# Tuning a minibinder against HyCI, mutation by mutation

The target is the bacterial hydrogenase 3 maturation endopeptidase HyCI.

Target sequence: MQAKEEDLGSLNSHAHIPMPADMQFLRGRKVAVIGVGNRMRGDDGVGSVIAERLQGLARGNLLVIDAETVPENYLGVLLDSKPEFVLFIDAVDFGGEAGEWALVPLSVLGDKVPTTHTVSLKLLGQILESNSIECLLLAIQPKQIGFGAPMSEEVASAAERIVQMLVQVFNLTASRPAEISGEVHGDE

Starting minibinder sequence: MKTLREKVRELFAEFRALRAEKYPDPIGEEEVREFLRYIEEADDATLRSIIVELRLRIIDLRAQ

Predicted structure:
């Protein structure tokens, strides 16, 4: 008798069509955002930078964590929050052009996937998913990650666009109060 | 030069072949058909994400 490997963590075990990169499917869902990165290593800091910017804009129930290089320290916070999704933001060398980004399930990170961090996000994701929390990765292609390097123009531009996109997805602008003139005329 | 859809198809074929070396059961034919239909309508940003996902899954399979 032989066990089928499909039951043990194949592509089919996630049973999903790849998700749209515009992330509109996250609107209205309970999401936690966690940025990971080392700001002393150029583009490797991009996840931390994005998270910090989002923290300054976050309102209401959006949980945003700037984890820097220690995302494992926030596992308890994430589990207690009980989000439907955790969105990890991190620099990942996936062979693209500098500043390219992609949305992928976190589960695609294997033990041997190139990463600029010493902490395996795969292990964190396994714990979160065992608690019914779906984990996504917004992966950003770095150009330069040497100690003391500045963030590259390409990655800084991508970070800006990603912040703007996430502001729209999570509706981080304040709700507009009802205007007297606009609201009063709705009975026509 | 390869379009993004051609790159996806090429990577998906490589993924299927490598997966078949590691696991006895193939991806279901309905799932294959749904995926191929999806990539014909996906926008470029989504196709780029699929390319990254497939590359990462191939790396993981080869490390096993």
């Amino acid at each position: 008798m032989q066990a089928k490997e499909e039951d043990l963590g194949s592509l089919n075990s996630h049973a999903h069509i790849p998700m749209p990169a515009d992330m509109q499917f996250l609107r209205g869902r309970k999401v936690a955002v966690i940025g990971v990165g080392n700001r002393m290593r150029g583009d490797d800091g991009v996840g931390s930078v994005i998270a910090e910017r989002l923290q300054g804009l976050a309102r209401g129930n959006l949980l945003v964590i700037d984890a820097e290089t220690v995302p494992e320290n926030y596992l308890g916070v994430l589990l207690d929050s009980k989000p439907e999704f955790v969105l990890f933001i991190d620099a990942v060398d996936f062979g693209g052009e500098a500043g390219e980004w992609a949305l992928v399930p976190l589960s695609v990170l294997g033990d041997k996937v190139p990463t600029t961090h010493t902490v395996s996000l795969k292990l964190l994701g396994q714990i979160l998913e065992s608690n019914s929390i779906e984990c996504l990765l917004l992966a950003i292609q770095p150009k330069q990650i040497g100690f003391g390097a500045p963030m590259s123009e390409e990655v800084a531009s991508a970070a800006e666009r990603i912040v703007q996109m996430l502001v729209q997805v999570f509706n981080l602008t304040a709700s507009r109060p009802a205007e007297i003139s606009g609201e009063v005329h709705g009975d026509e | 030069m390869k379009t993004l859809r051609e790159k996806v198809r090429e990577l998906f074929a490589e993924f299927r072949a490598l997966r078949a070396e590691k696991y006895p059961d193939p991806i279901g034919e309905e799932e294959v058909r749904e995926f191929l239909r999806y990539i014909e309508e996906a926008d470029d940003a989504t196709l780029r994400s699929i390319i990254v996902e497939l590359r990462l899954r191939i790396i993981d399979l080869r490390a096993q």

Every structure and binding outcome here is a computational prediction, and none has been checked by experiment.

## 1. R19K, Y38L and R57Q

The first variant combines R19K, Y38L and R57Q, and predicted binding is reduced. In the starting binder, Y38 on helix 2 rests on target P18 and hydrogen-bonds to its backbone, R57 on helix 3 leans on target V108, and R19 on helix 1 grazes target S10. Leucine cannot make tyrosine's hydrogen bond, which may matter, but the variant cannot be placed reliably. The starting design remains the parent sequence.

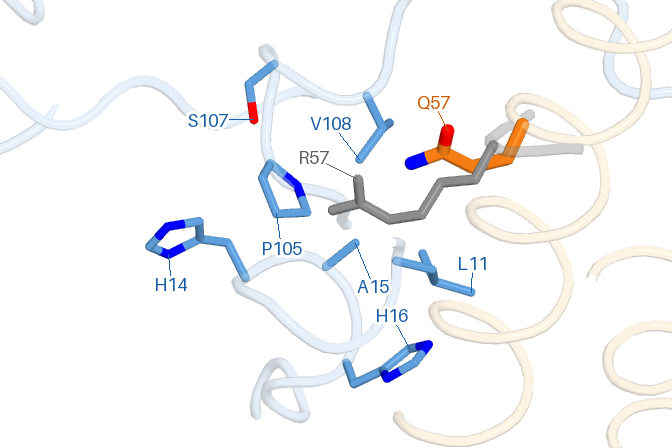
R57Q near target L11, H14 and V108, with the old side chain gray, the new one orange and target residues blue. Only one of the repeated predictions is pictured each time, with dashes for its possible hydrogen bonds; the text follows the consensus of the predictions, so the two can differ.

## 2. F15Y, R19K and A45F

With F15Y, R19K and A45F, the modelled interaction gets stronger. A45 on binder helix 3 hardly reaches target A21, whereas F45 lies against A21, D22, M23, W101 and L103. Binder position 15 trades packing on target L11 for a hydrogen bond to the D7 backbone, and K19 stays peripheral.

An aromatic ring covering a largely nonpolar patch is a plausible explanation, though three residues change and the binder also shifts. This variant becomes the parent sequence.

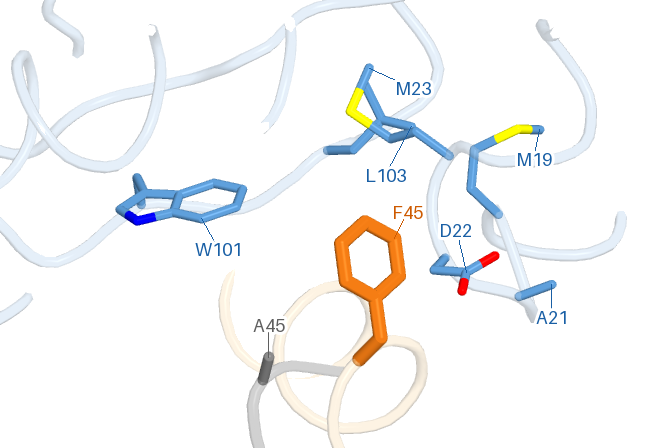
A45F with target A21, D22, M23, W101 and L103.

## 3. F35Q and I59L

Pairing F35Q with I59L is computed to be strongly unfavorable. On binder helix 2, F35 covers target L11, while glutamine instead meets N12 and hydrogen-bonds to the L8 backbone. On helix 3, I59 sits against target F94, but leucine only brushes D93. The new polar contact probably cannot repay the lost hydrophobic packing.

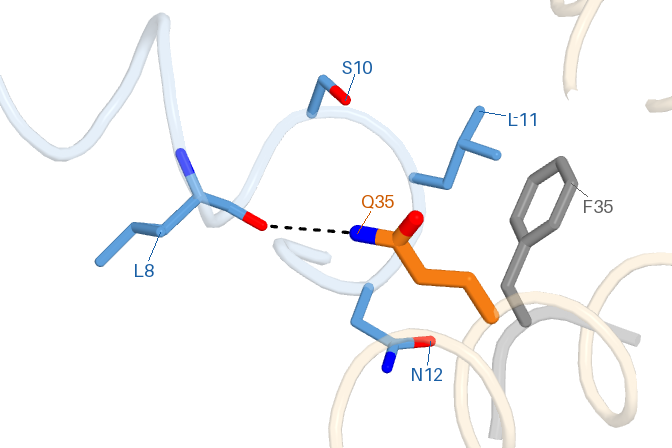
F35Q beside target L8, L11 and N12.

## 4. Y15I, K19R and R55S

Y15I, K19R and R55S together reduce predicted binding sharply. In the parent sequence, R55 on helix 3 lies along target F94 and forms a salt bridge with E100. Serine is too short and lacks the charge to copy this, and isoleucine cannot replace binder Y15's hydrogen bond to target D7. Either could matter, but no dependable model of the complex emerges.

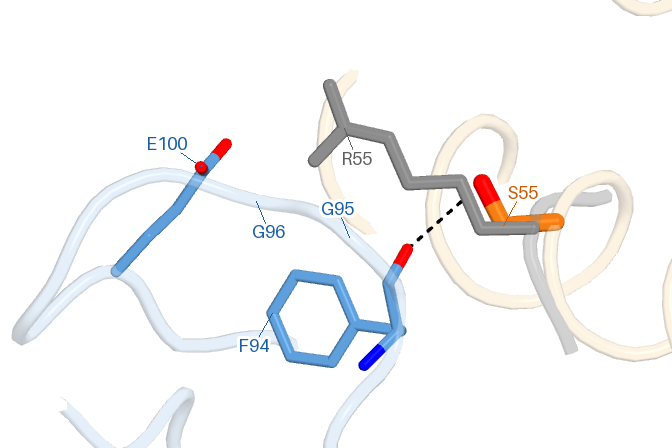
R55S near target F94, G95 and E100.

## 5. F45W, R57K and Q64Y

This variant carries F45W, R57K and Q64Y, and the modelled interaction gets much weaker. Binder W45 contacts target M19, P20 and A21, giving up D22, M23, W101 and L103, so the larger ring may not fit where phenylalanine does. Binder K57 replaces arginine's hydrogen bonds to the target D7 and L8 backbone with a salt bridge to D7. The binder's terminal position 64 makes no lasting contact either way.

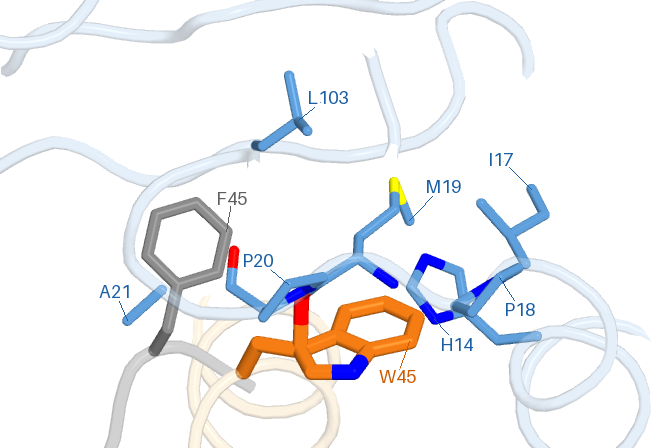
F45W among target M19, P20, A21 and L103.

## 6. D43S and R57F

Introducing D43S and R57F improves predicted binding. Binder F57 gives up arginine's hydrogen bonds and settles against target L11 and V108, two aliphatic side chains that should suit a nonpolar ring. In the loop before binder helix 3, S43 sits against target A21, which aspartate only skims. Neither mutation is tested alone, and both pass into the new parent sequence.

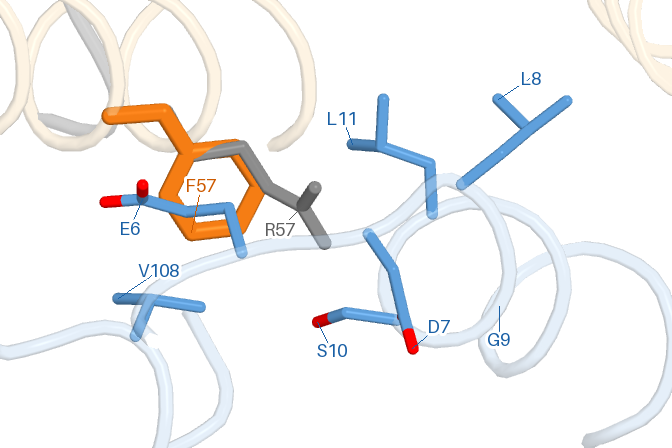
R57F with target D7, L8, L11 and V108.

## 7. Y15F and L56E

Y15F plus L56E is computed to be highly unfavorable. In the parent sequence, Y15 now contacts target L11, and L56 on helix 3 nestles against target F94 and V113. The variant has no trustworthy placement, but a charge between those hydrophobic residues seems a likelier problem than the missing tyrosine hydroxyl.

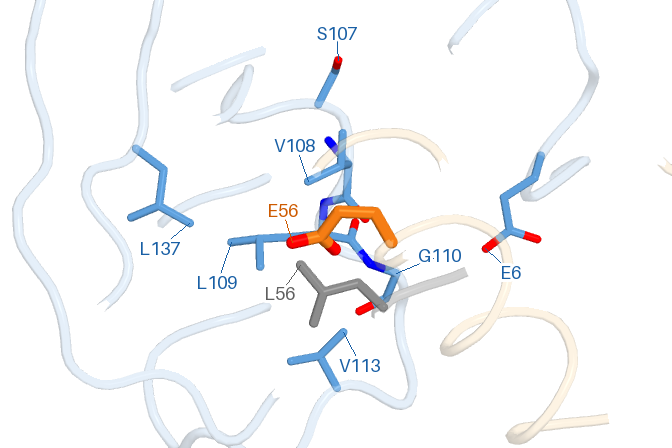
L56E, overlaid on the parent's pose, near target V108, L109 and V113.

## 8. F12Q, I27V and F57D

After F12Q, I27V and F57D, the modelled interaction is weaker. The binder docks differently, with D57 forming a salt bridge to target K112 in place of phenylalanine's contacts with L11 and V108. Position 12 on binder helix 1 also loses target L11, while loop position 27 has no stable contact before or after. The ion pair appears a poor trade for the aromatic packing.

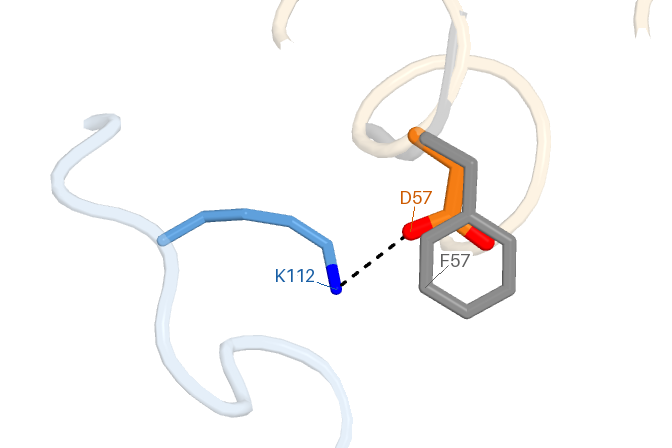
F57D and target K112, with the old binder overlaid on the new pose.

## 9. V32Q and R55T

Combining V32Q and R55T greatly reduces predicted binding, and the binder's position becomes uncertain. V32 on binder helix 2 has no persistent target contact, whereas R55 touches target F94 and G95 and pairs with E100. Suspicion again falls on losing the arginine, although Q32 could disturb the binder's own fold.

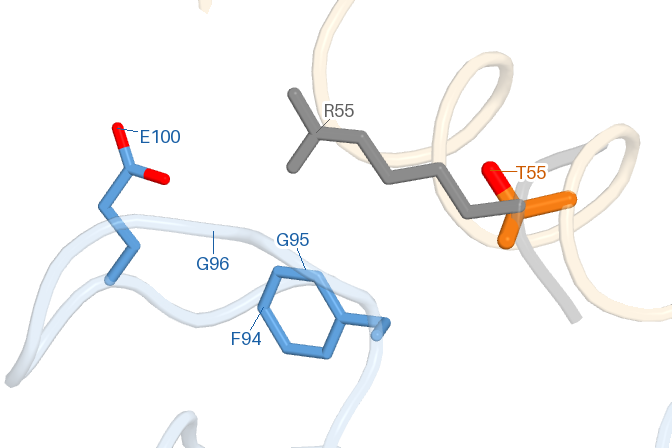
R55T beside target F94, G95 and E100.

## 10. R48D and E53L

With R48D and E53L, both on binder helix 3, the modelled interaction gets far weaker. In the parent sequence, R48 only grazes target A102, while E53 lies across target V104, P105 and V108. Leucine looks reasonable for that nonpolar surface, so the old contacts do not explain the result, and the variant gives no reliable structure to inspect.

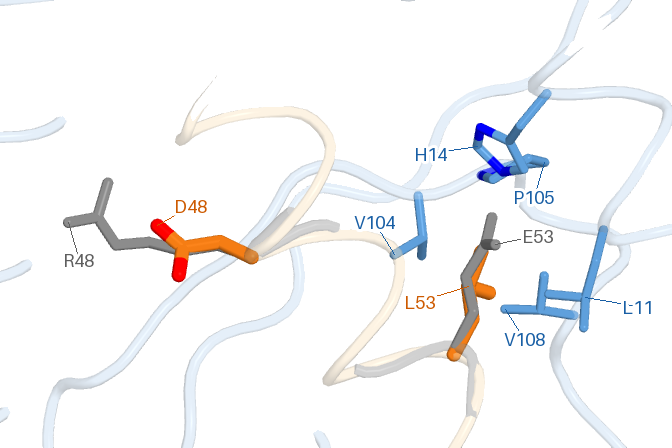
E53L and R48D, overlaid on the parent's pose, with target V104, P105 and V108.

## 11. F45H

F45H alone is computed to be unfavorable. Binder F45 fits closely against target P20, A21, D22, M23, W101 and L103, but histidine keeps only glancing contact with that patch. The binder shifts, and its F12 and F35 move from target L11 to I17. This single mutation shows that position 45 matters in the model, probably because a smaller, more polar ring fills the site poorly.

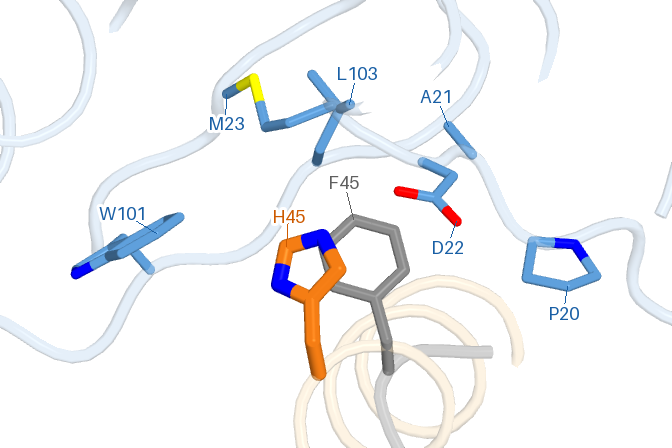
F45H among target P20, A21, M23, W101 and L103.

## 12. S43L, V52F and D60Y

S43L, V52F and D60Y leave predicted binding much reduced, with no credible docked arrangement. On helix 3 of the parent sequence, V52 tucks against target F94, A102 and V104, and D60 hydrogen-bonds to the target backbone at D111 and K112. Binder S43 adjoins target A21. All three replacements add bulk, so crowding is plausible, as is the loss of aspartate's hydrogen bonds.

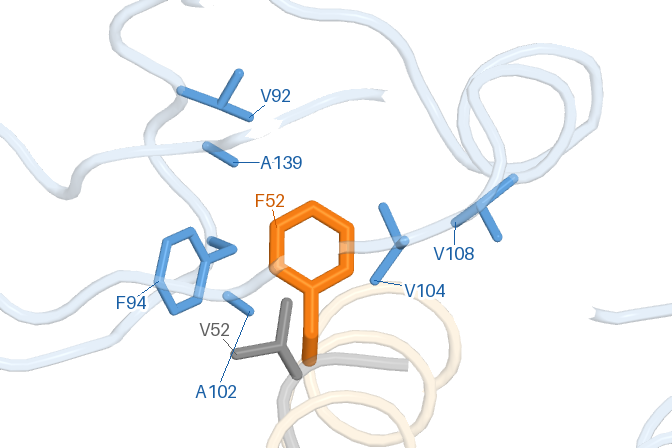
V52F with target F94, A102 and V104.

## 13. E53M

The single mutation E53M is computed to be favorable. Binder M53 keeps glutamate's contacts with target V104, P105 and V108 and adds L11 and H14. Elsewhere, binder Y23 gains a contact with target K4.

Methionine's flexible, uncharged chain probably follows this mostly nonpolar surface without the cost of burying a carboxylate. The earlier leucine may have had the wrong shape, or been undermined by R48D. M53 joins the parent sequence.

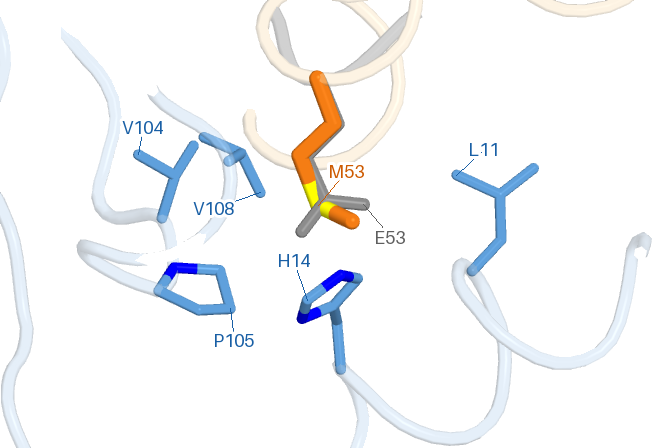
E53M among target L11, H14, V104, P105 and V108.

## 14. Y38V and I59D

When Y38V and I59D are introduced, the modelled interaction weakens. Binder Y38 rests on target M19 and binder I59 on target F94, and neither replacement holds a steady contact. Valine is presumably too short to reach, while aspartate is a poor partner for an aromatic face.

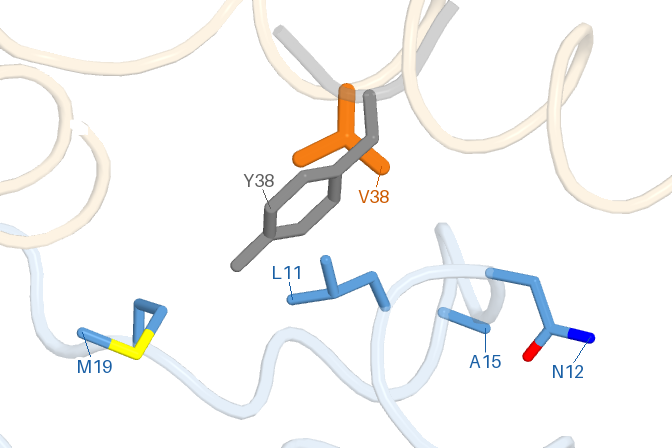
Y38V near target A15 and M19.

## 15. K19R, S43D and S49D

The set K19R, S43D and S49D reduces predicted binding substantially. Binder D43 loses serine's hydrogen bond to the target P20 backbone and its contact with A21. D49 on binder helix 3 retains the hydrogen bond to the target L103 backbone and adds packing on A102 and L103, while binder position 19 stays marginal.

The binder shifts, pulling F45 off target P20 and A21. Two new negative charges flanking that ring may be responsible.

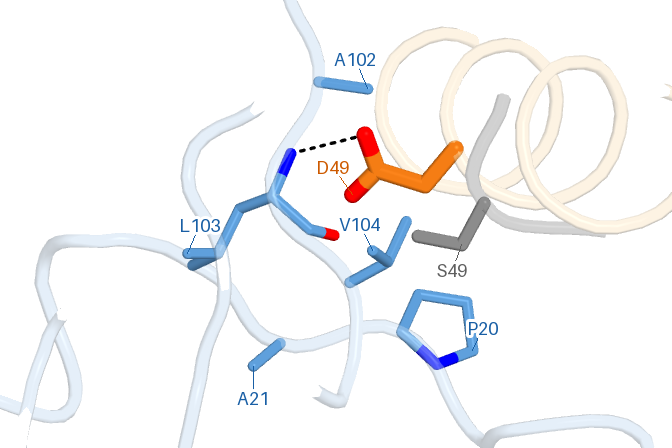
S49D beside target A102, L103 and V104.

## 16. M53W

With M53W alone, the modelled interaction gets weaker. Tryptophan still covers target V104, P105 and V108, but exchanges L11 and H14 for L8 and M19. Binder F57 also loses target L11, and binder Y23 loses target K4. The rigid, bulky ring seems to disrupt neighboring packing, so methionine stays.

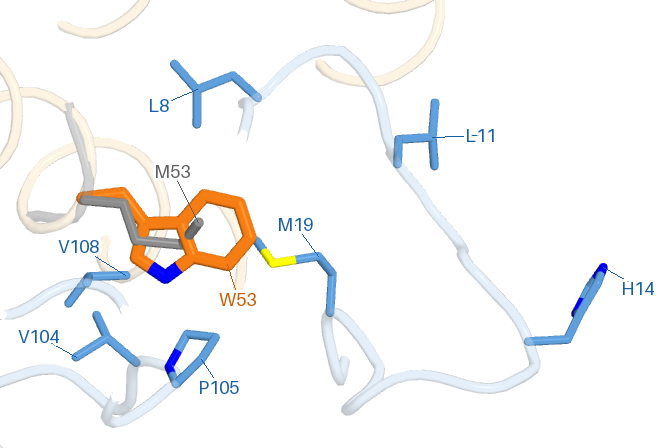
M53W with target L8, L11, M19, V104 and V108.

## 17. Y38F, F45A and V52I

Together, Y38F, F45A and V52I are computed to be very unfavorable. Binder A45 keeps only target A21 from phenylalanine's broad patch, and binder F38 loses tyrosine's contact with target M19. Binder I52 retains valine's partners and adds target W101. Given the F45H result, removing the ring at position 45 is the likeliest cause, though it is not isolated here.

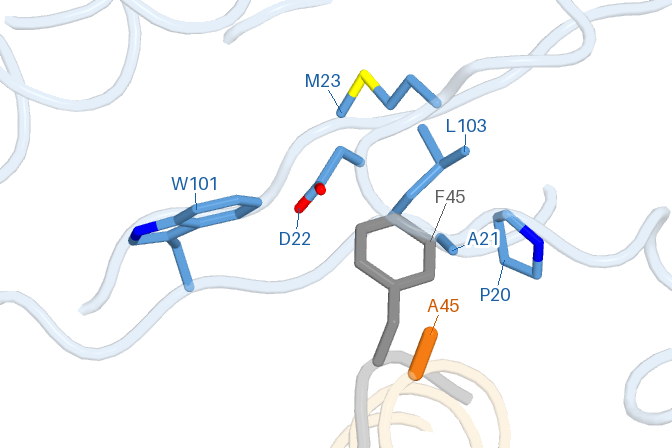
F45A among target A21, M23, W101 and L103.

## The best design

Variant 13 is the best overall, with predicted binding far better than that of the starting design and a confidently modelled interface. It carries F15Y, R19K, D43S, A45F, E53M and R57F.

Final sequence: MKTLREKVRELFAEYRALKAEKYPDPIGEEEVREFLRYIEEASDFTLRSIIVMLRLFIIDLRAQ

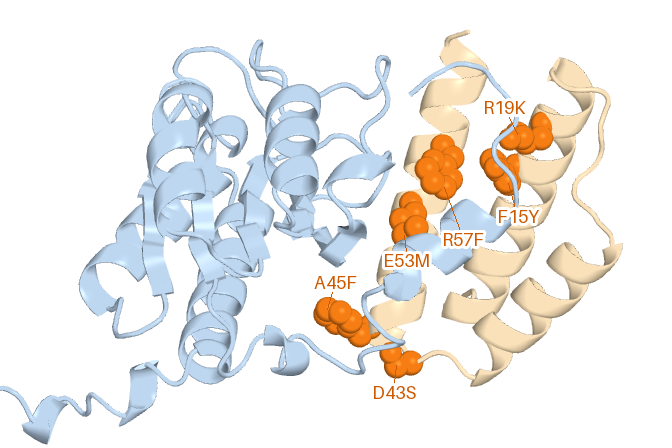
The final complex, with the target pale blue, the binder pale orange and side chains that differ from the start as orange spheres.

## What HyCI wants from a binder

The predictions favor an interface carried by binder helix 3, with hydrophobic side chains of the right size. Single mutations give the clearest support for two: phenylalanine at 45, against target P20 to M23, W101 and L103, and methionine at 53, bridging target L11 and H14 to V104, P105 and V108.

Evidence elsewhere comes from combined mutations and is less certain. It favors binder F35 and F57 on target L11, binder Y38 on target M19, and the binder's aliphatic V52, L56 and I59 around target F94. The preferred polar residues border this core: a small serine at 43 by the target P20 backbone, arginine at 55 opposite target E100, and aspartate at 60 by the backbone of target D111 and K112.

The models argue against tryptophan at binder positions 45 and 53, a smaller residue at 45, and shortening R55. Variants that add acidic residues at 43, 49, 56, 57 or 59 also fare worse, as does the one that enlarges 43, 52 and 60 together. Where a variant gains a hydrogen bond or salt bridge while giving up the packing of binder F35, F45 or F57, predicted binding is reduced.